# Reading a nanobody interface with a DUF3293 protein

The starting design is a nanobody set against a largely helical patch of a DUF3293 domain-containing protein from an Actinomycetes bacterium. Every structure and binding verdict here comes from computation, not measurement.

Target: MRVVPLKRWAKQQRGCISTVVSSRSDRRPSAEIVDEWRKTIVRVLVDGVEVPPRTLATSLSSVLHIVSAWNPYASAVSQHENDRASTSLLEEIRSRGIHFFPAYGHGYSSQYEEHGWCVVGMERAEAQALGREFAQIAIYEASSEGLLIVWCDDETTEVSLEH

Starting nanobody: QVKLEESGGGLVQAGGSLRLSCAASGSTSRLKFMGWFRQAPGKEREFVADINLKFGSTYYADSVKGRFTIYRDNYKNTVYLQMNSLKPEDTAVYYCNALRISIRQHYWGQGTQVTVSS

A model of the two together, with the target as the first chain:
């Protein structure tokens, strides 16, 4: 799977991202941005094949979490910072000895793409803490019941529309 | 709350070597990366190299791969940049950078001049 270069994406989205976050309450995206996240197409790459997260969760009889280290606090950063953060996230995942897969999300009607990692069998609280370690506002959680957006700082969730 | 002190810059002939040092002090326990950026006159600051302080993994800009090596002192919150086979285009002010990734806070040193004469 190939991603649209971040520089091209960031130029297209310049007016929507680029905020220095000063507090936890300032990290909540607008209802419009949350709606875009609910519409985001999320896929897990299993042996070169794209798989919907719910399908994989059902197949493995496990809860999955999808965590990204890109674009902290929904603010664009350089491709270098995104790549290094993503590598560091993978190192954290590997150090815990859990199964993982590459994952990505992209906009339903845009060229937006974001890379991350799908982890198998991690408890929600641990996945939330991992997201916070990498300055993420939310993560995805997949089960046989569907795909949720899970906020890293509380118990609030949103239902993804799935595609 | 994090202070970075660079040293080791100077004037060197093309093909020569220098070693830069950066010592971090203050509230350093949450830093994830330390590394180096550089800025030549009239150009934007550019990434050079960094190291993950927990796992030790390193990353280099293409322009310095194979010539520069970043490494750390496990006990003193100090990173080093060994610069070999220096070229005139390596002439720049080199800035130490530390990153607390959980809040994406960058810390910067004051910079040290490296000048490579041909």
């Amino acid at each position: 799977m190939r991603v649209v270069p971040l520089k091209r994406w960031a130029k297209q989205q310049r007016g929507c991202i680029s905020t220095v976050v000063s507090s936890r309450s300032d990290r909540r995206p607008s209802a419009e941005i949350v709606d875009e996240w609910r519409k985001t197409i999320v896929r897990v790459l299993v042996d070169g094949v794209e798989v919907p997260p719910r399908t994989l969760a059902t197949s493995l009889s496990s809860v999955l979490h999808i965590v990204s280290a890109w674009n902290p606090y929904a603010s664009a950063v350089s491709q270098h910072e995104n790549d290094r953060a993503s590598t560091s996230l993978l190192e954290e995942i590997r150090s815990r000895g859990i199964h993982f897969f590459p994952a990505y999300g992209h906009g339903y009607s845009s060229q937006y793409e974001e890379h991350g990692w799908c982890v198998v069998g991690m408890e929600r609280a641990e996945a939330q803490a991992l997201g916070r370690e990498f300055a993420q506002i939310a993560i995805y959680e997949a089960s046989s019941e569907g795909l949720l957006i899970v906020w890293c700082d509380d118990e609030t969730t949103e239902v993804s529309l799935e595609h | 709350q994090v202070k970075l002190e660079e040293s080791g810059g100077g004037l060197v002939q093309a093909g020569g070597s220098l070693r830069l040092s950066c010592a971090a002090s203050g509230s350093t326990s949450r830093l994830k990366f330390m590394g180096w950026f550089r800025q030549a006159p009239g150009k934007e600051r550019e990434f050079v190299a960094d190291i993950n302080l927990k796992f030790g993994s390193t990353y280099y800009a293409d322009s310095v791969k194979g010539r520069f090596t970043i490494y750390r002192d496990n006990y003193k919150n100090t990173v080093y940049l060994q610069m070999n086979s220096l070229k005139p285009e390596d002439t720049a002010v080199y800035y130490c950078n530390a990153l607390r990734i959980s809040i994406r806070q960058h810390y910067w040193g004051q910079g040290t001049q490296v000048t490579v004469s041909s």

Numbering runs sequentially along each chain, without an antibody scheme. The binder's CDR1 and CDR2 cover the target helix carrying Arg84, Ser88, Glu91 and Glu92, while CDR3 reaches Glu81, Ala85, Glu133, Phe134 and the loop around Tyr73.

Each trial mutates the parent, the best design so far. Mutated residues are the binder's, and the residues they touch are the target's.

## Trial 1

Problem: Phe33 packs against Arg84 and Ser88. Ser57 hydrogen-bonds to Glu91 and, through a backbone contact, to Arg84. Is F33D + S57Y neutral for predicted binding?

Solution: No, it is highly detrimental, and no reliable pose emerges. Aspartate may forfeit the ring's packing, while tyrosine may crowd serine's site.

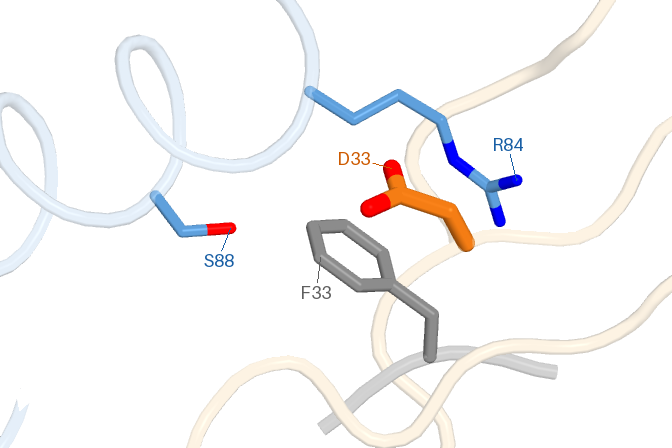
F33D beside target Arg84 and Ser88, with the old side chain gray, the new one orange and target residues blue. These views use one predicted model apiece and draw its polar contacts as dashes; only those that persist from model to model count as bonds in the text.

## Trial 2

Problem: Thr58 grazes Arg84. Ser102 rests on Glu133 and makes a backbone hydrogen bond with Tyr73. Should T58S + S102G be avoided?

Solution: Yes, predicted binding drops sharply, leaving the placement uncertain. Glycine may loosen CDR3, though either mutation could be responsible.

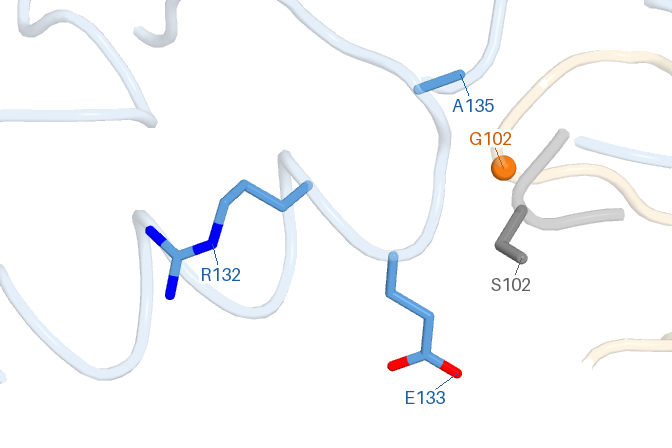
S102G with target Arg132, Glu133 and Ala135.

## Trial 3

Problem: Phe55 lies across Glu91, Glu92 and Ser95, and Ser102 touches Tyr73 and Glu133. Following F55L + S102T, how does the binder compare with the parent?

Solution: It is predicted to bind far worse, with no dependable pose. Leucine may cover the helix less well, or threonine's branch may fit poorly.

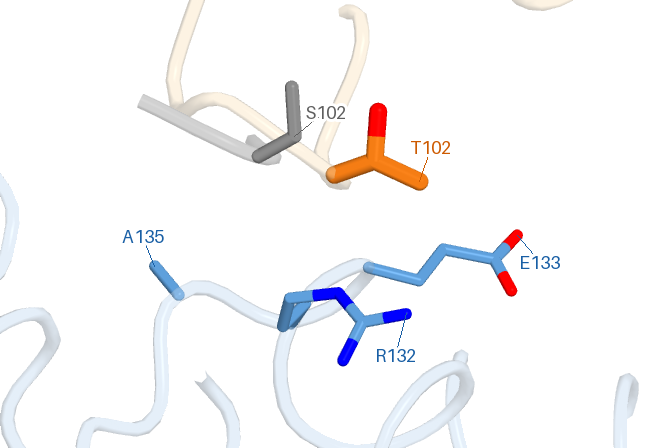
S102T with target Arg132, Glu133 and Ala135.

## Trial 4

Problem: Asp50 forms a salt bridge with Arg84, and Leu99 brushes Glu81. Does D50I + L99H leave predicted binding unchanged?

Solution: No, it does great harm, and the docking becomes uncertain. Isoleucine cannot pair with arginine's charge, a plausible cause, although histidine may contribute.

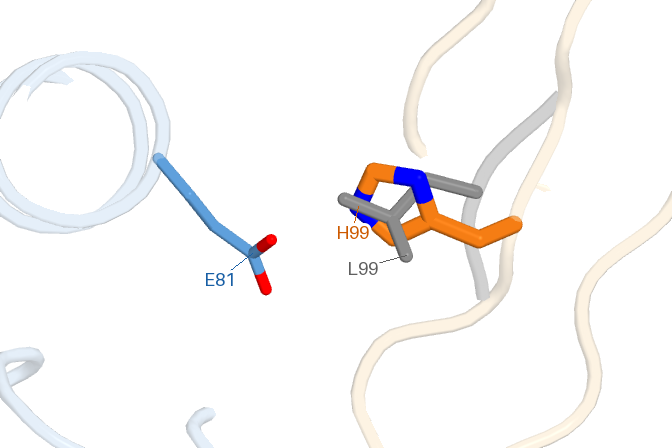
L99H overlaid on the parent's pose, near target Glu81.

## Trial 5

Problem: Leu99 only just reaches Glu81, and Ile103 only just reaches Tyr73. Should L99F + I103T be avoided?

Solution: No, it boosts predicted binding and becomes the parent. Phe99 packs against Glu81, while Thr103 makes no steady contact. The binder's Arg104 shifts from Pro72 to Asn71 and Ala135, its Lys32 gains packing on Glu133, and its Ser102 loses the bond to Tyr73. The larger ring may fill a gap and reseat CDR3, but neither mutation is tested alone.

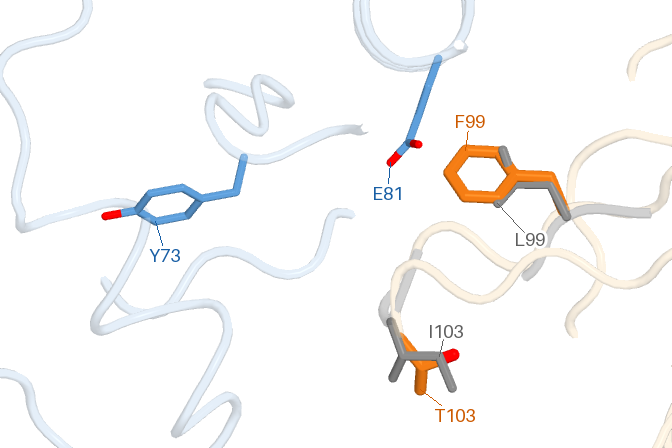
L99F + I103T with target Tyr73 and Glu81.

## Trial 6

Problem: Thr28 has no lasting target contact, and Ile101 packs against Ala85 and Phe134. Following T28I + I101L, how does the binder compare with the parent?

Solution: It is predicted to bind better, so both mutations carry forward. Ile28 stays clear of the target, Leu101 keeps the same partners, and the binder's Lys32 loses its packing on Glu133. Leucine's shape may suit this hydrophobic spot, but the contacts do not explain the gain.

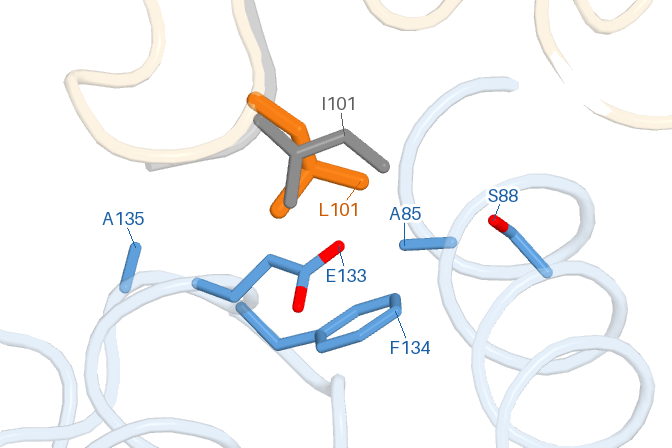
I101L with target Ala85, Ser88, Glu133, Phe134 and Ala135.

## Trial 7

Problem: Leu101 sits against Ala85 and Phe134, and Ser102 against Glu133. Is L101I + S102R neutral in the prediction?

Solution: No, it is strongly detrimental. Ile101 keeps both partners. Arg102 touches Glu133 and restores the backbone bond to Tyr73, but approaches the target's Arg24. Despite some gains elsewhere, the binder's Asp50 loses a hydrogen bond to His80 and packing on Arg84, and its Phe37 leaves Val77. Repulsion between the arginines may add to any cost of reversing I101L.

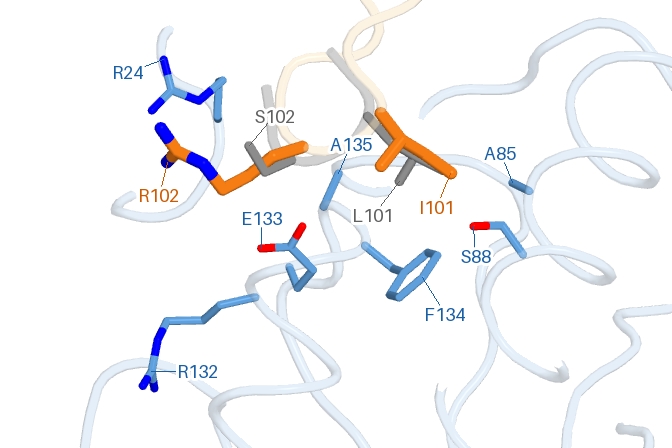
L101I + S102R with target residues including Arg24, Ala85, Glu133 and Phe134.

## Trial 8

Problem: Phe33 covers Arg84 and Ser88, while Asn52 hydrogen-bonds to Ser88 and Glu91. Should F33T + N52W be avoided?

Solution: Yes, expected binding falls steeply, and no convincing complex forms. Threonine offers less packing surface, and tryptophan probably cannot reproduce asparagine's compact bonding.

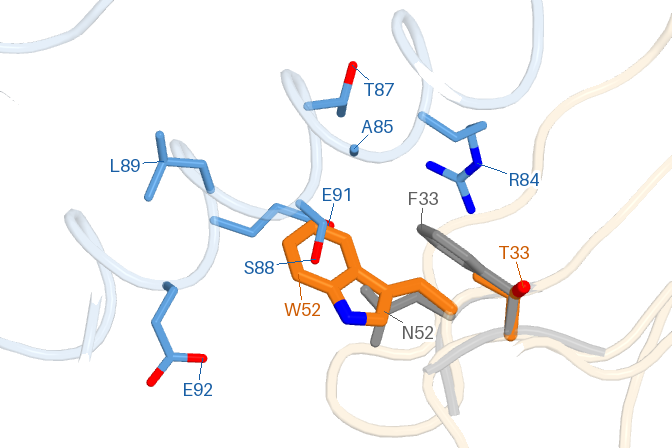
F33T + N52W overlaid on the parent's pose, near target Arg84, Ser88 and Glu91.

## Trial 9

Problem: Leu101 contacts Ala85 and Phe134. Arg104 forms a salt bridge with Glu81, hydrogen-bonds to the Ala69 backbone and packs on Asn71 and Ala135. How does L101Y + R104E compare with the parent?

Solution: It is predicted to bind much worse and finds no trustworthy pose. Glutamate would likely repel Glu81, and tyrosine may overfill leucine's place.

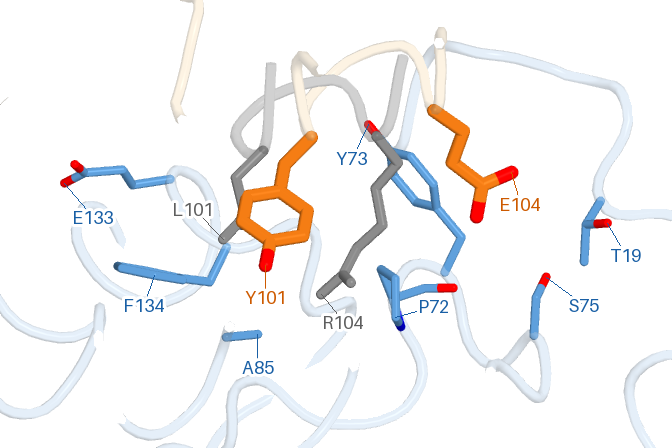
L101Y + R104E with target residues including Pro72, Tyr73, Ala85 and Phe134.

## Trial 10

Problem: Asn52 bonds to Ser88 and Glu91, and Arg104 engages Ala69, Asn71, Glu81 and Ala135. Is N52S + R104K neutral for modelled binding?

Solution: No, it is very damaging. Ser52 loses both hydrogen bonds and merely skims Arg84. Lys104 still packs on Asn71 and Ala135 but misses Glu81 and Ala69. The binder's Lys32 gains packing on Glu133, while its Phe37 leaves Val77. Serine seems too short, and lysine's charge apparently cannot replace arginine's forked hydrogen-bonding group.

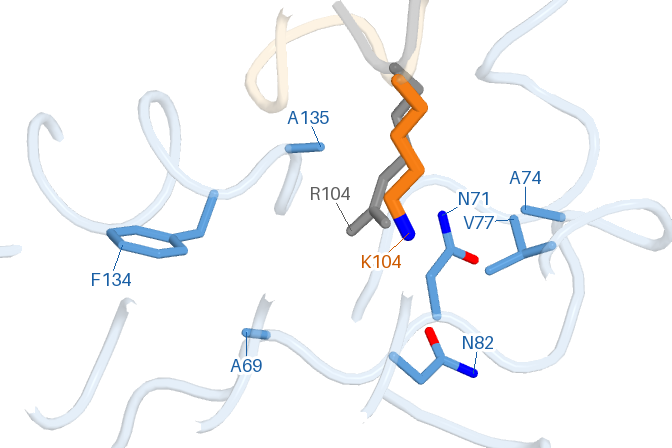
R104K with target residues including Ala69, Asn71 and Ala135.

## Trial 11

Problem: Phe99 leans on Glu81, and Leu101 on Ala85 and Phe134. Should F99Y + L101Y be avoided?

Solution: Yes, predicted binding collapses, and the orientation is unresolved. Tyr101 features in a second loss, hinting at crowding, though Tyr99's hydroxyl may also fit badly.

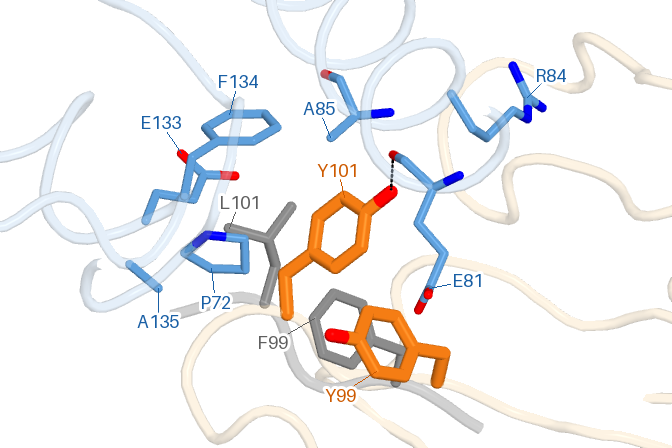
F99Y + L101Y with target residues including Glu81, Ala85 and Phe134.

## Trial 12

Problem: Phe33 packs on Arg84 and Ser88. Asp50 hydrogen-bonds to His80 and both packs and pairs its charge with Arg84. Following F33L + D50N, how does the binder compare with the parent?

Solution: It is expected to bind far worse, without a credible pose. Losing both a flat ring and a negative charge probably weakens the hold on Arg84.

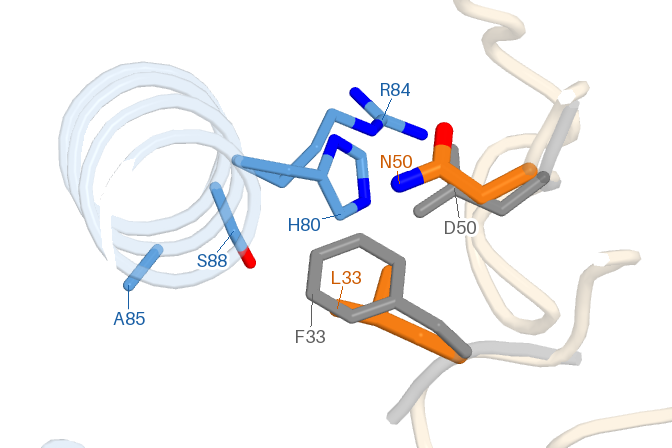
F33L + D50N overlaid on the parent's pose, near target His80, Arg84 and Ser88.

## Trial 13

Problem: Phe33 meets Arg84 and Ser88, while Ser57 bonds with Arg84 and Glu91. Is F33Y + S57H neutral for computed binding?

Solution: No, it is severely detrimental, and the placement is unreliable. Tyrosine keeps the ring, so its hydroxyl or histidine's bulk may be the obstacle.

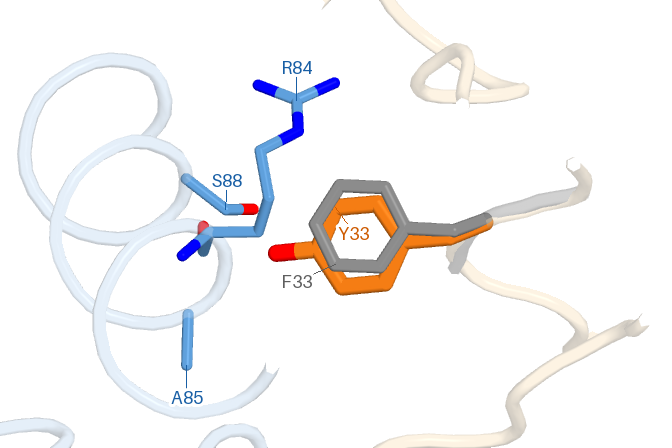
F33Y overlaid on the parent's pose, near target Arg84, Ala85 and Ser88.

## Trial 14

Problem: Asp50 engages His80 and Arg84, and Ser102 rests on Glu133. Should D50I + S102K be avoided?

Solution: Yes, predicted binding plunges, and no clear docking emerges. Isoleucine again removes the salt bridge partner, and lysine may be too long for position 102.

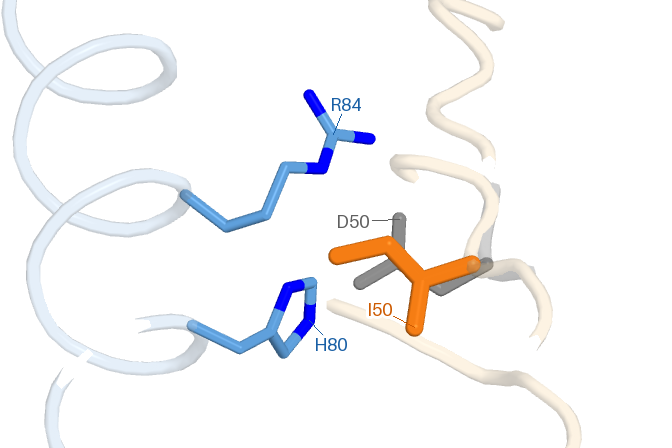
D50I overlaid on the parent's pose, near target His80 and Arg84.

## Trial 15

Problem: Ser57 bonds with Arg84 and Glu91, and Ser102 touches Glu133. Following S57Y + S102E, how does the binder compare with the parent?

Solution: It is predicted to bind far worse, with its pose in doubt. Tyrosine may crowd the helix, and glutamate may repel Glu133. Both charges have now fared poorly at 102, suggesting that shape matters too.

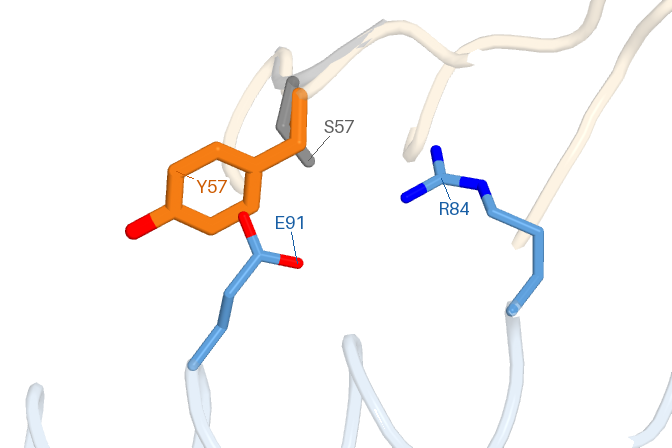
S57Y overlaid on the parent's pose, near target Arg84 and Glu91.

## What this target wants

The best design comes from trial 6 and carries T28I + L99F + I101L + I103T. It is predicted to bind far better than the start, with a moderately confident interface.

Final nanobody: QVKLEESGGGLVQAGGSLRLSCAASGSISRLKFMGWFRQAPGKEREFVADINLKFGSTYYADSVKGRFTIYRDNYKNTVYLQMNSLKPEDTAVYYCNAFRLSTRQHYWGQGTQVTVSS

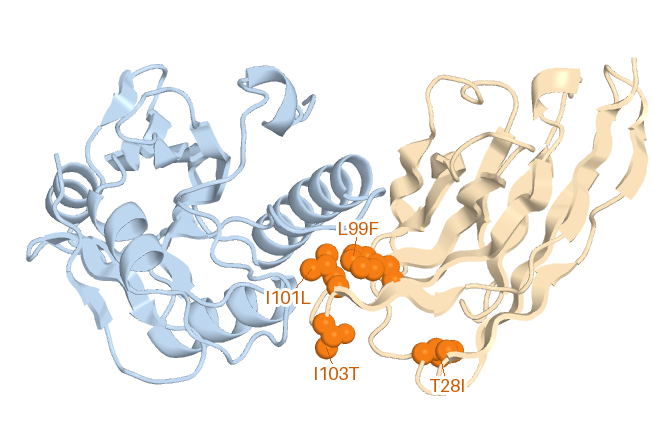
The final complex, with the target pale blue, the binder pale orange and side chains that differ from the start as orange spheres.

Because mutations come in pairs, single-position preferences remain inferences. Around the target's Arg84, Ser88 and Glu91, the predictions favor the binder's aromatic Phe33, acidic Asp50 and compact, polar Asn52 and Ser57. Binder Phe55 covers the helix further along, while Lys54 and Lys32 pair with target Glu92 and Glu133. Binder Phe47 and Tyr59 pack on target His80.

In CDR3, the predictions favor Phe99 against target Glu81, Leu101 against target Ala85 and Phe134, a small serine at 102, and Arg104 linking target Glu81 to the Ala69 backbone.

They argue against removing the charge at binder position 50, placing rings at 52, 57 or 101, and replacing Phe33, Ser102 or Arg104, even with a close chemical relative.